Client: An arginine on a strand, with phenylalanines nearby, marks this site on a eukaryotic peptidyl-prolyl cis-trans isomerase. My binder is a 70-residue miniprotein.

Target: MSEWDRLAEKLRHPDNPVVFFEMAAGGAPIGTIKMEIFADVVPKTAENFRQLCTGEYRKDGVPVGYKNSQFHRVIKDFMIQGGDFVNGDGTDTNGCQFFITCAKCDFLDGKHVVFGRVLDGMLTVRKIENAPVGQNNKPKIPIVIEQCGQL

Starting binder: MPESFLATLRRLLADPDRRESVRRAVLELLAAGAKAISPSETARIPPGVDPSERLVPYSAGSRELREAAR

The predicted pose of the binder on its target:
Amino acid sequence: MSEWDRLAEKLRHPDNPVVFFEMAAGGAPIGTIKMEIFADVVPKTAENFRQLCTGEYRKDGVPVGYKNSQFHRVIKDFMIQGGDFVNGDGTDTNGCQFFITCAKCDFLDGKHVVFGRVLDGMLTVRKIENAPVGQNNKPKIPIVIEQCGQL
Amino acid sequence: MPESFLATLRRLLADPDRRESVRRAVLELLAAGAKAISPSETARIPPGVDPSERLVPYSAGSRELREAAR
């Protein structure tokens, strides 16, 4: 069974895009995160996230997106947070930041929109979750999305 | 209040050197009420998804992501 066939069996909807992050910690590869994006239920959010992964989104004619951005806040047993491709530190207010839950977060149930899920690469998510952190829960070694795109 | 929630908070706030920054982060996420970017996508999505692998928008204004899709 091909990798695509294995991922496709897990999809909530056959037409949902699958995107990926190739992750590095301090320049060393730590694996790939593959994610289903729920275009079937949140099509506008899904398309925006997809374009930020593929580099199709343009701001003032310049491609912008998640490539070379970091996971800048990591809280073990809770979540990893990234998507601040403007400032890289969580201070951007333009609404493109996101987080991936690393534990059951019952207090988010019914209050937050879930727009995707990890299909493969939770081991890589766990490596990020367990990264040593400093002030403001920032990883001590840069956790970088070195490549991203759509499968 | 669910027991897993209290246990998670207890664990997250256990380190006194990081307690304030972790407390602030948890409060920011609770207050953000992260919604889909578009007003038409504000409805909650019933998840069939494991709670520990979900993607959630942070501080997302529906306008910013919607405008990016244009």

Consultant: Every structure and outcome here is computed, from predicted complexes assessed at their interface, and none is measured. The starting binder has no reliable placement on the target, so its contacts are unknown.

Client: What does Leu55Met do, in the binder's strand?

Consultant: Predicted binding is about the same. Exchanging these similar hydrophobic side chains leaves the placement uncertain.

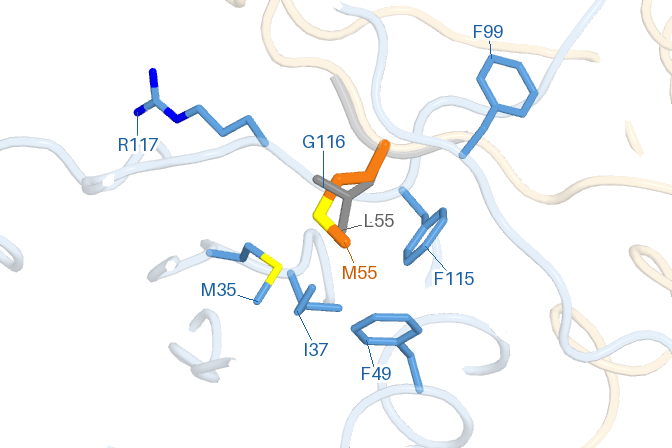
Leu55Met near target Phe99 and Phe115, with the old side chain gray, the new one orange and target residues blue. Throughout, dashed lines are the polar contacts of just the one model drawn; only those that persist from model to model count as bonds in the text.

Client: And Ser52Asn, in a loop?

Consultant: The score hardly moves. The position stays polar, and no dependable pose emerges.

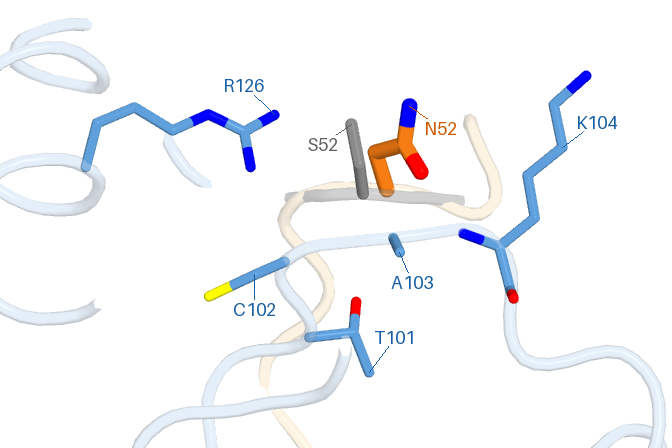
Ser52Asn near target Thr101, Lys104 and Arg126.

Client: Take Phe5Lys+Arg44Lys+Leu55Gln, in the first helix, a loop and the strand.

Consultant: This mutant is about as likely to bind, by the model. Giving up hydrophobic groups may cost little while the binder is unsettled.

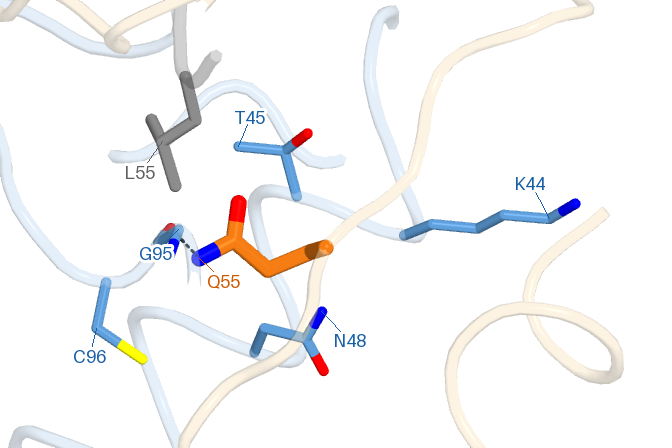
Leu55Gln near target Lys44, Thr45 and Cys96.

Client: What about Glu28Gln, in the second helix?

Consultant: It is a poorer predicted binder. The negative charge may matter, but neither version has trustworthy contacts to show why.

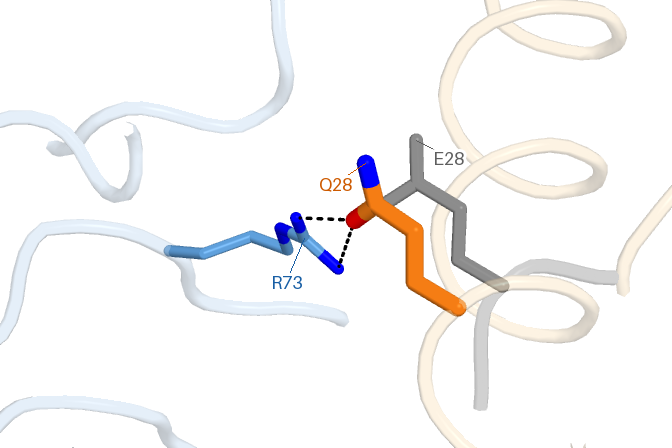
Glu28Gln near target Arg73.

Client: How does Thr8Asn+Arg11Tyr+Val22Thr fare, across the first two helices?

Consultant: It is roughly level by the score, and still lacks a defined position.

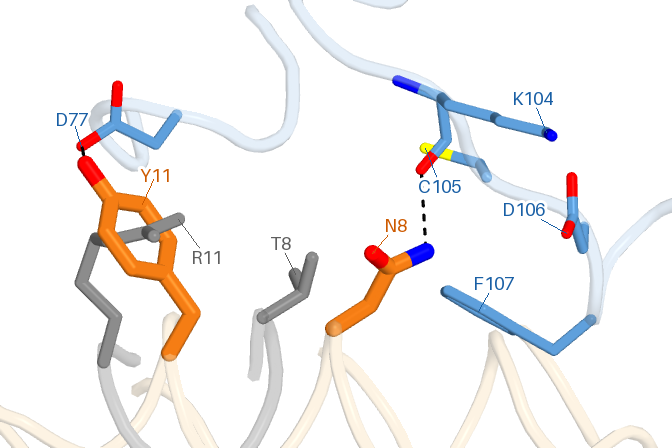
Thr8Asn and Arg11Tyr near target Asp77, Asp106 and Phe107.

Client: And Ser52His+Val56Ile+Leu65Tyr, in a loop, the strand and the third helix?

Consultant: The prediction is essentially unchanged. Larger side chains here don't settle the pose.

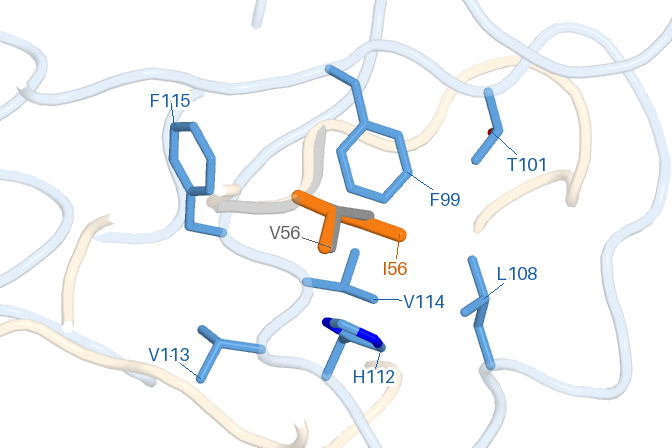
Val56Ile near target Phe99, Val114 and Phe115.

Client: Consider Ala25Asn in the second helix with loop replacements, making Ala25Asn+Ala43Ser+Arg44Lys.

Consultant: The set is computed to be unfavorable. Asparagine suits helices less than alanine does, but no replacement is isolated and the contacts remain unknown.

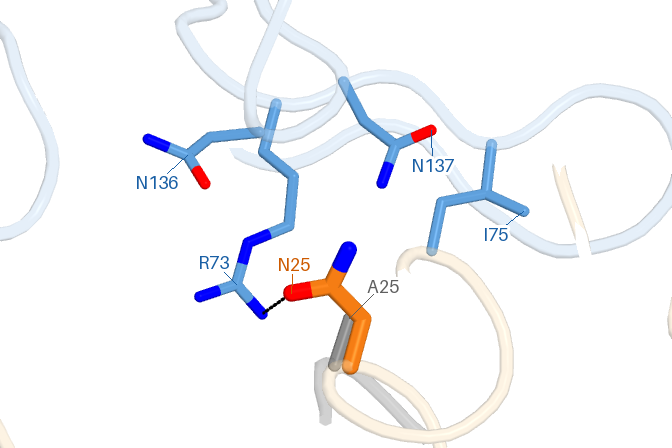
Ala25Asn near target Arg73, Ile75 and Asn137.

Client: What happens with Pro57Glu, in the strand, where proline has no established partner?

Consultant: This mutant is more likely to bind, by the model, and becomes the parent sequence. A credible pose appears: Glu57 hydrogen-bonds backbone to backbone with target Phe99 and rests against Phe99, His112 and Val114. Proline lacks an amide hydrogen and restricts the backbone, so removing it probably permits strand pairing. The charge itself may be incidental.

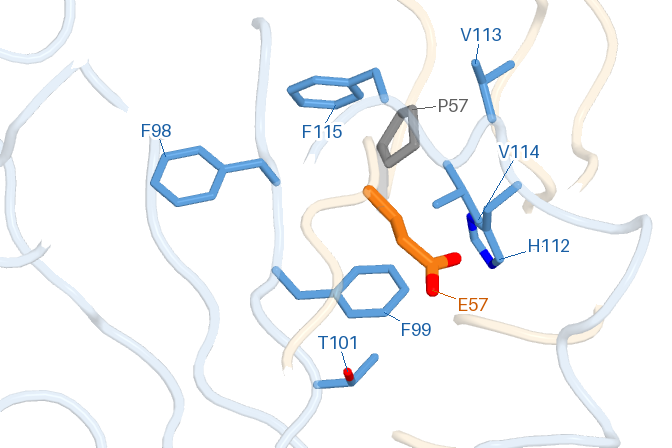
Pro57Glu near target Phe99, His112 and Val114.

Client: Next is Ser59Asp. This strand serine hydrogen-bonds to target Gln81 and the Gln97 backbone, and lies against Phe99.

Consultant: It is expected to be a weaker binder, and the pose becomes uncertain. A charge probably fits badly where a small hydroxyl sits beside an aromatic ring.

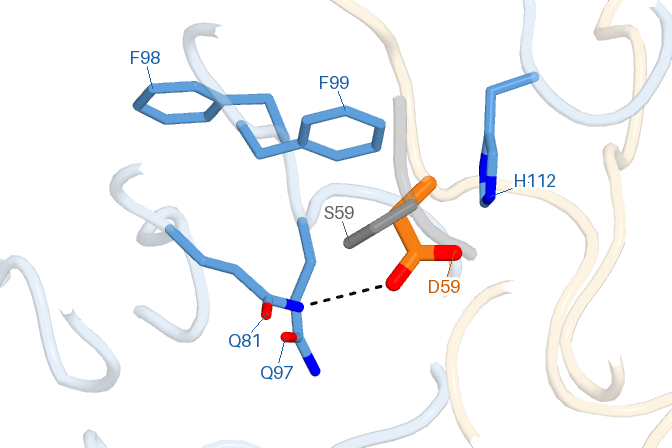
Ser59Asp near target Gln81, Gln97 and Phe99.

Client: And Glu41Asp+Ala43Ser+Pro46Ile, all in a loop? Glu41 hydrogen-bonds to target Lys44 and Thr45; Ala43 touches Gly110, His112 and Val113; Pro46 meets Arg12, Phe38 and Val41.

Consultant: The combination is inferior by the score, with no reliable placement. Shorter reach, added polarity or lost rigidity could each disturb this loop.

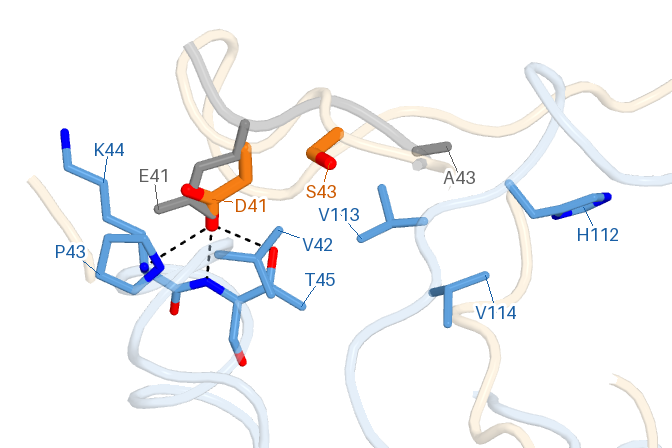
Glu41Asp and Ala43Ser near target Lys44, Thr45 and His112.

Client: What of Leu29Arg+Ile45Val+Glu64Met? Helical Leu29 lies on target Phe78 and Phe99, loop Ile45 grazes Val114, and helical Glu64 touches Tyr57 and Phe85 and salt-bridges to Lys59.

Consultant: Binding is less likely, by the model, and the pose dissolves. Charge against the phenylalanines is a plausible cause, as is the missing salt bridge.

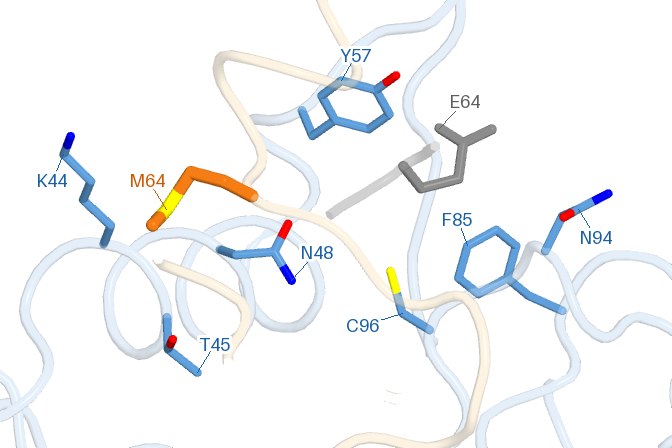
Glu64Met near target Tyr57 and Phe85.

Client: Loop residue Arg18 has no consistent target partner. How does Arg18Phe do?

Consultant: It gives a poorer predicted binder without a settled position. The contacts don't explain this.

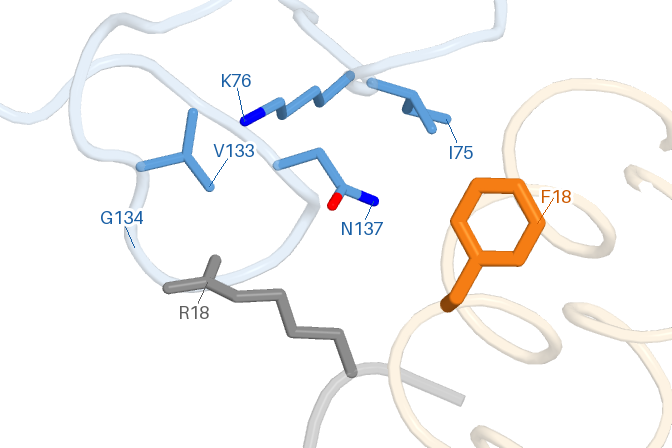
Arg18Phe near target Ile75, Lys76 and Asn137.

Client: Take the helical replacements Phe5Leu+Glu28Ile+Glu64Gln. Phe5 touches target Phe107, while Glu28 and Glu64 salt-bridge to Arg73 and Lys59 respectively.

Consultant: Together they are computed to be unfavorable, and placement turns doubtful. Losing the charge pairs and an aromatic ring could all contribute.

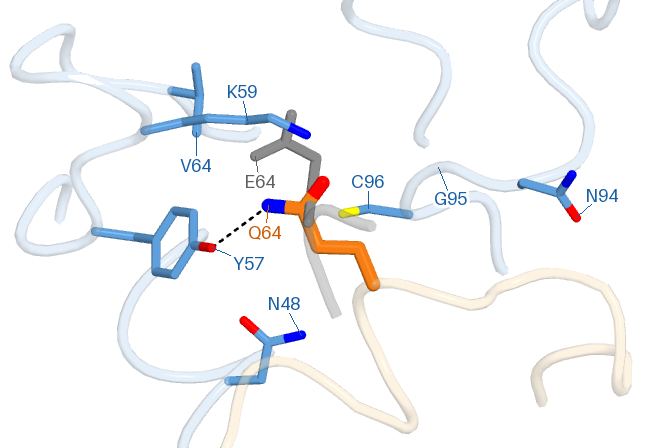
Glu64Gln near target Tyr57 and Lys59.

Client: And Glu28Ala alone, at that bridge to target Arg73?

Consultant: A weaker binder is expected, with no dependable pose. Alanine cannot pair with arginine. Since glutamine also fared worse earlier, the negative charge probably matters.

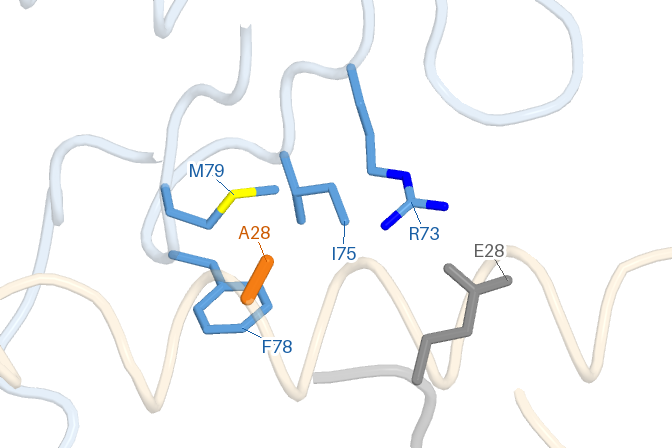
Glu28Ala near target Arg73 and Phe78.

Client: What about Val49Thr+Leu55Lys+Leu65Ala? Loop Val49 contacts target Phe38 and Arg117; strand Leu55 bonds through its backbone to Thr101 and touches Val114; helical Leu65 meets Asn48 and Cys96.

Consultant: By the score it is inferior, and its position is unresolved. Each replacement reduces hydrophobic surface, which may matter now that the parent sequence has a pose to lose.

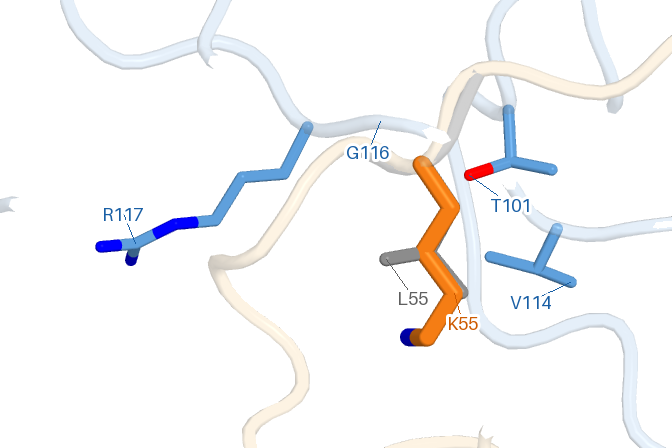
Leu55Lys near target Thr101, Val114 and Arg117.

Client: Strand residue Ala60 only brushes target Thr93, Gly95 and Gln97. What does Ala60Val do?

Consultant: Predicted binding stays about level. Valine sits against Thr93 and Gln97, but these polar neighbors may offer little reward for hydrophobic bulk.

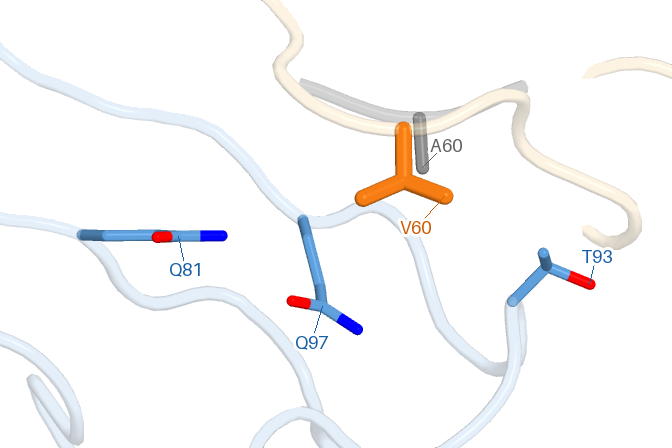
Ala60Val near target Thr93 and Gln97.

Client: And Ser21Met, where the second helix hydrogen-bonds to target Asn137?

Consultant: It is a comparable predicted binder, so the parent sequence stays. Methionine touches Asn137 without that bond. Binder Glu57 also loses contact with target His112, and binder Tyr58 its bond to the target Phe49 backbone. The new packing may offset these losses, or they may matter little.

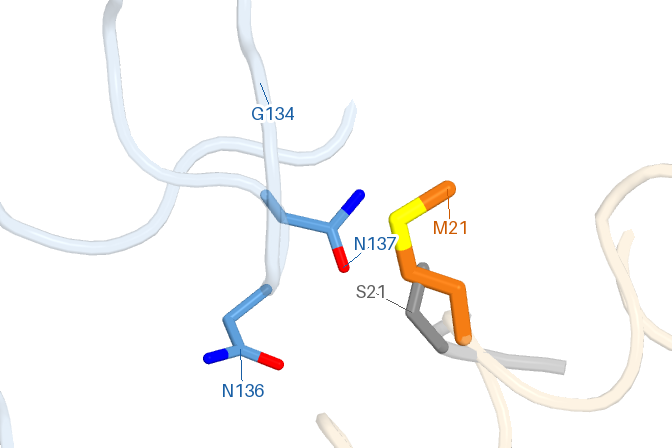
Ser21Met near target Asn136 and Asn137.

Client: Consider Lys35Arg+Arg63Glu+Ala69Leu. Lys35 in the second helix and Ala69 in the third have no lasting target contacts, and third-helix Arg63 skims target Asn94.

Consultant: This mutant is far more likely to bind, by the model, and is carried forward. Arg35 hydrogen-bonds to the target Asp92 backbone and lies along Thr93, Glu63 just grazes Asp109, and Leu69 finds no regular partner.

The pose shifts too. Binder Phe5 gains target Phe78, Phe99 and Thr101, while binder Thr8 leaves Phe107, and binder Leu29 loses Phe78 and its backbone bond to His112. Arginine's hydrogen-bonding reach and the new aromatic packing may both help, but no single replacement can take the credit.

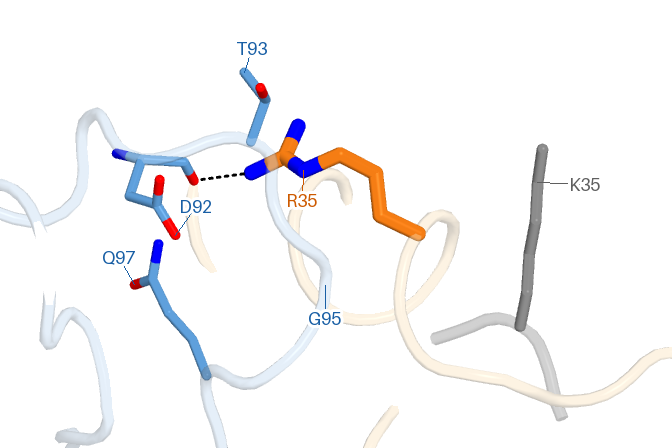
Lys35Arg near target Asp92 and Thr93.

Client: Which design is best overall?

Consultant: That one, carrying Lys35Arg+Pro57Glu+Arg63Glu+Ala69Leu. It is a far better predicted binder than the start, with a confidently modelled interface.

Final binder: MPESFLATLRRLLADPDRRESVRRAVLELLAAGARAISPSETARIPPGVDPSERLVEYSAGSEELREALR

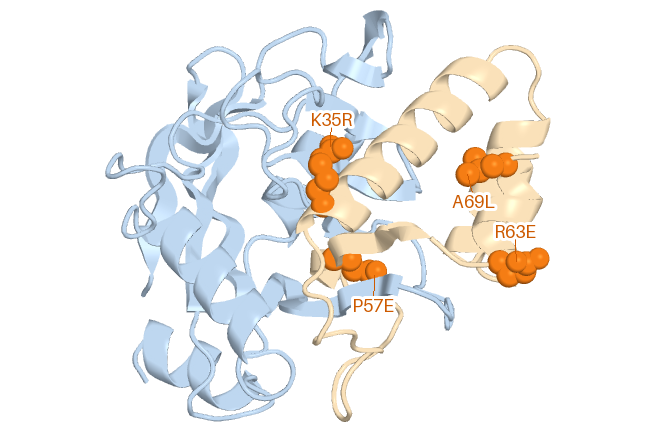
The final complex, with the target pale blue, the binder pale orange and side chains differing from the start as orange spheres.

Client: What does this target want from a binder?

Consultant: The predictions favor a binder strand at positions 55 to 61 whose backbone pairs with target Phe99, Thr101, Lys111, Val113, Phe115 and Gly116. That calls for no proline at binder position 57, and serine rather than aspartate at 59. Binder Leu55, Val56 and Tyr58 supply hydrophobic packing.

On the binder's helices, the predictions favor a negative charge at 28 for target Arg73. The final model also places aromatic Phe5 and hydrophobic Leu9, Leu12, Val26 and Leu29 around target Phe78 and Phe99, with binder Arg35 reaching the Asp92 backbone. In the loop, binder Glu41 bonds to target Lys44 and Thr45, and Pro46 rests on Phe38. Support for these positions comes only from grouped replacements or modelled contacts.

The predictions argue against neutralizing binder Glu28 or putting phenylalanine at 18 and, less certainly, against adding charge at 29 or 55. Extra hydrophobic bulk at 21 or 60 brings no clear computed gain.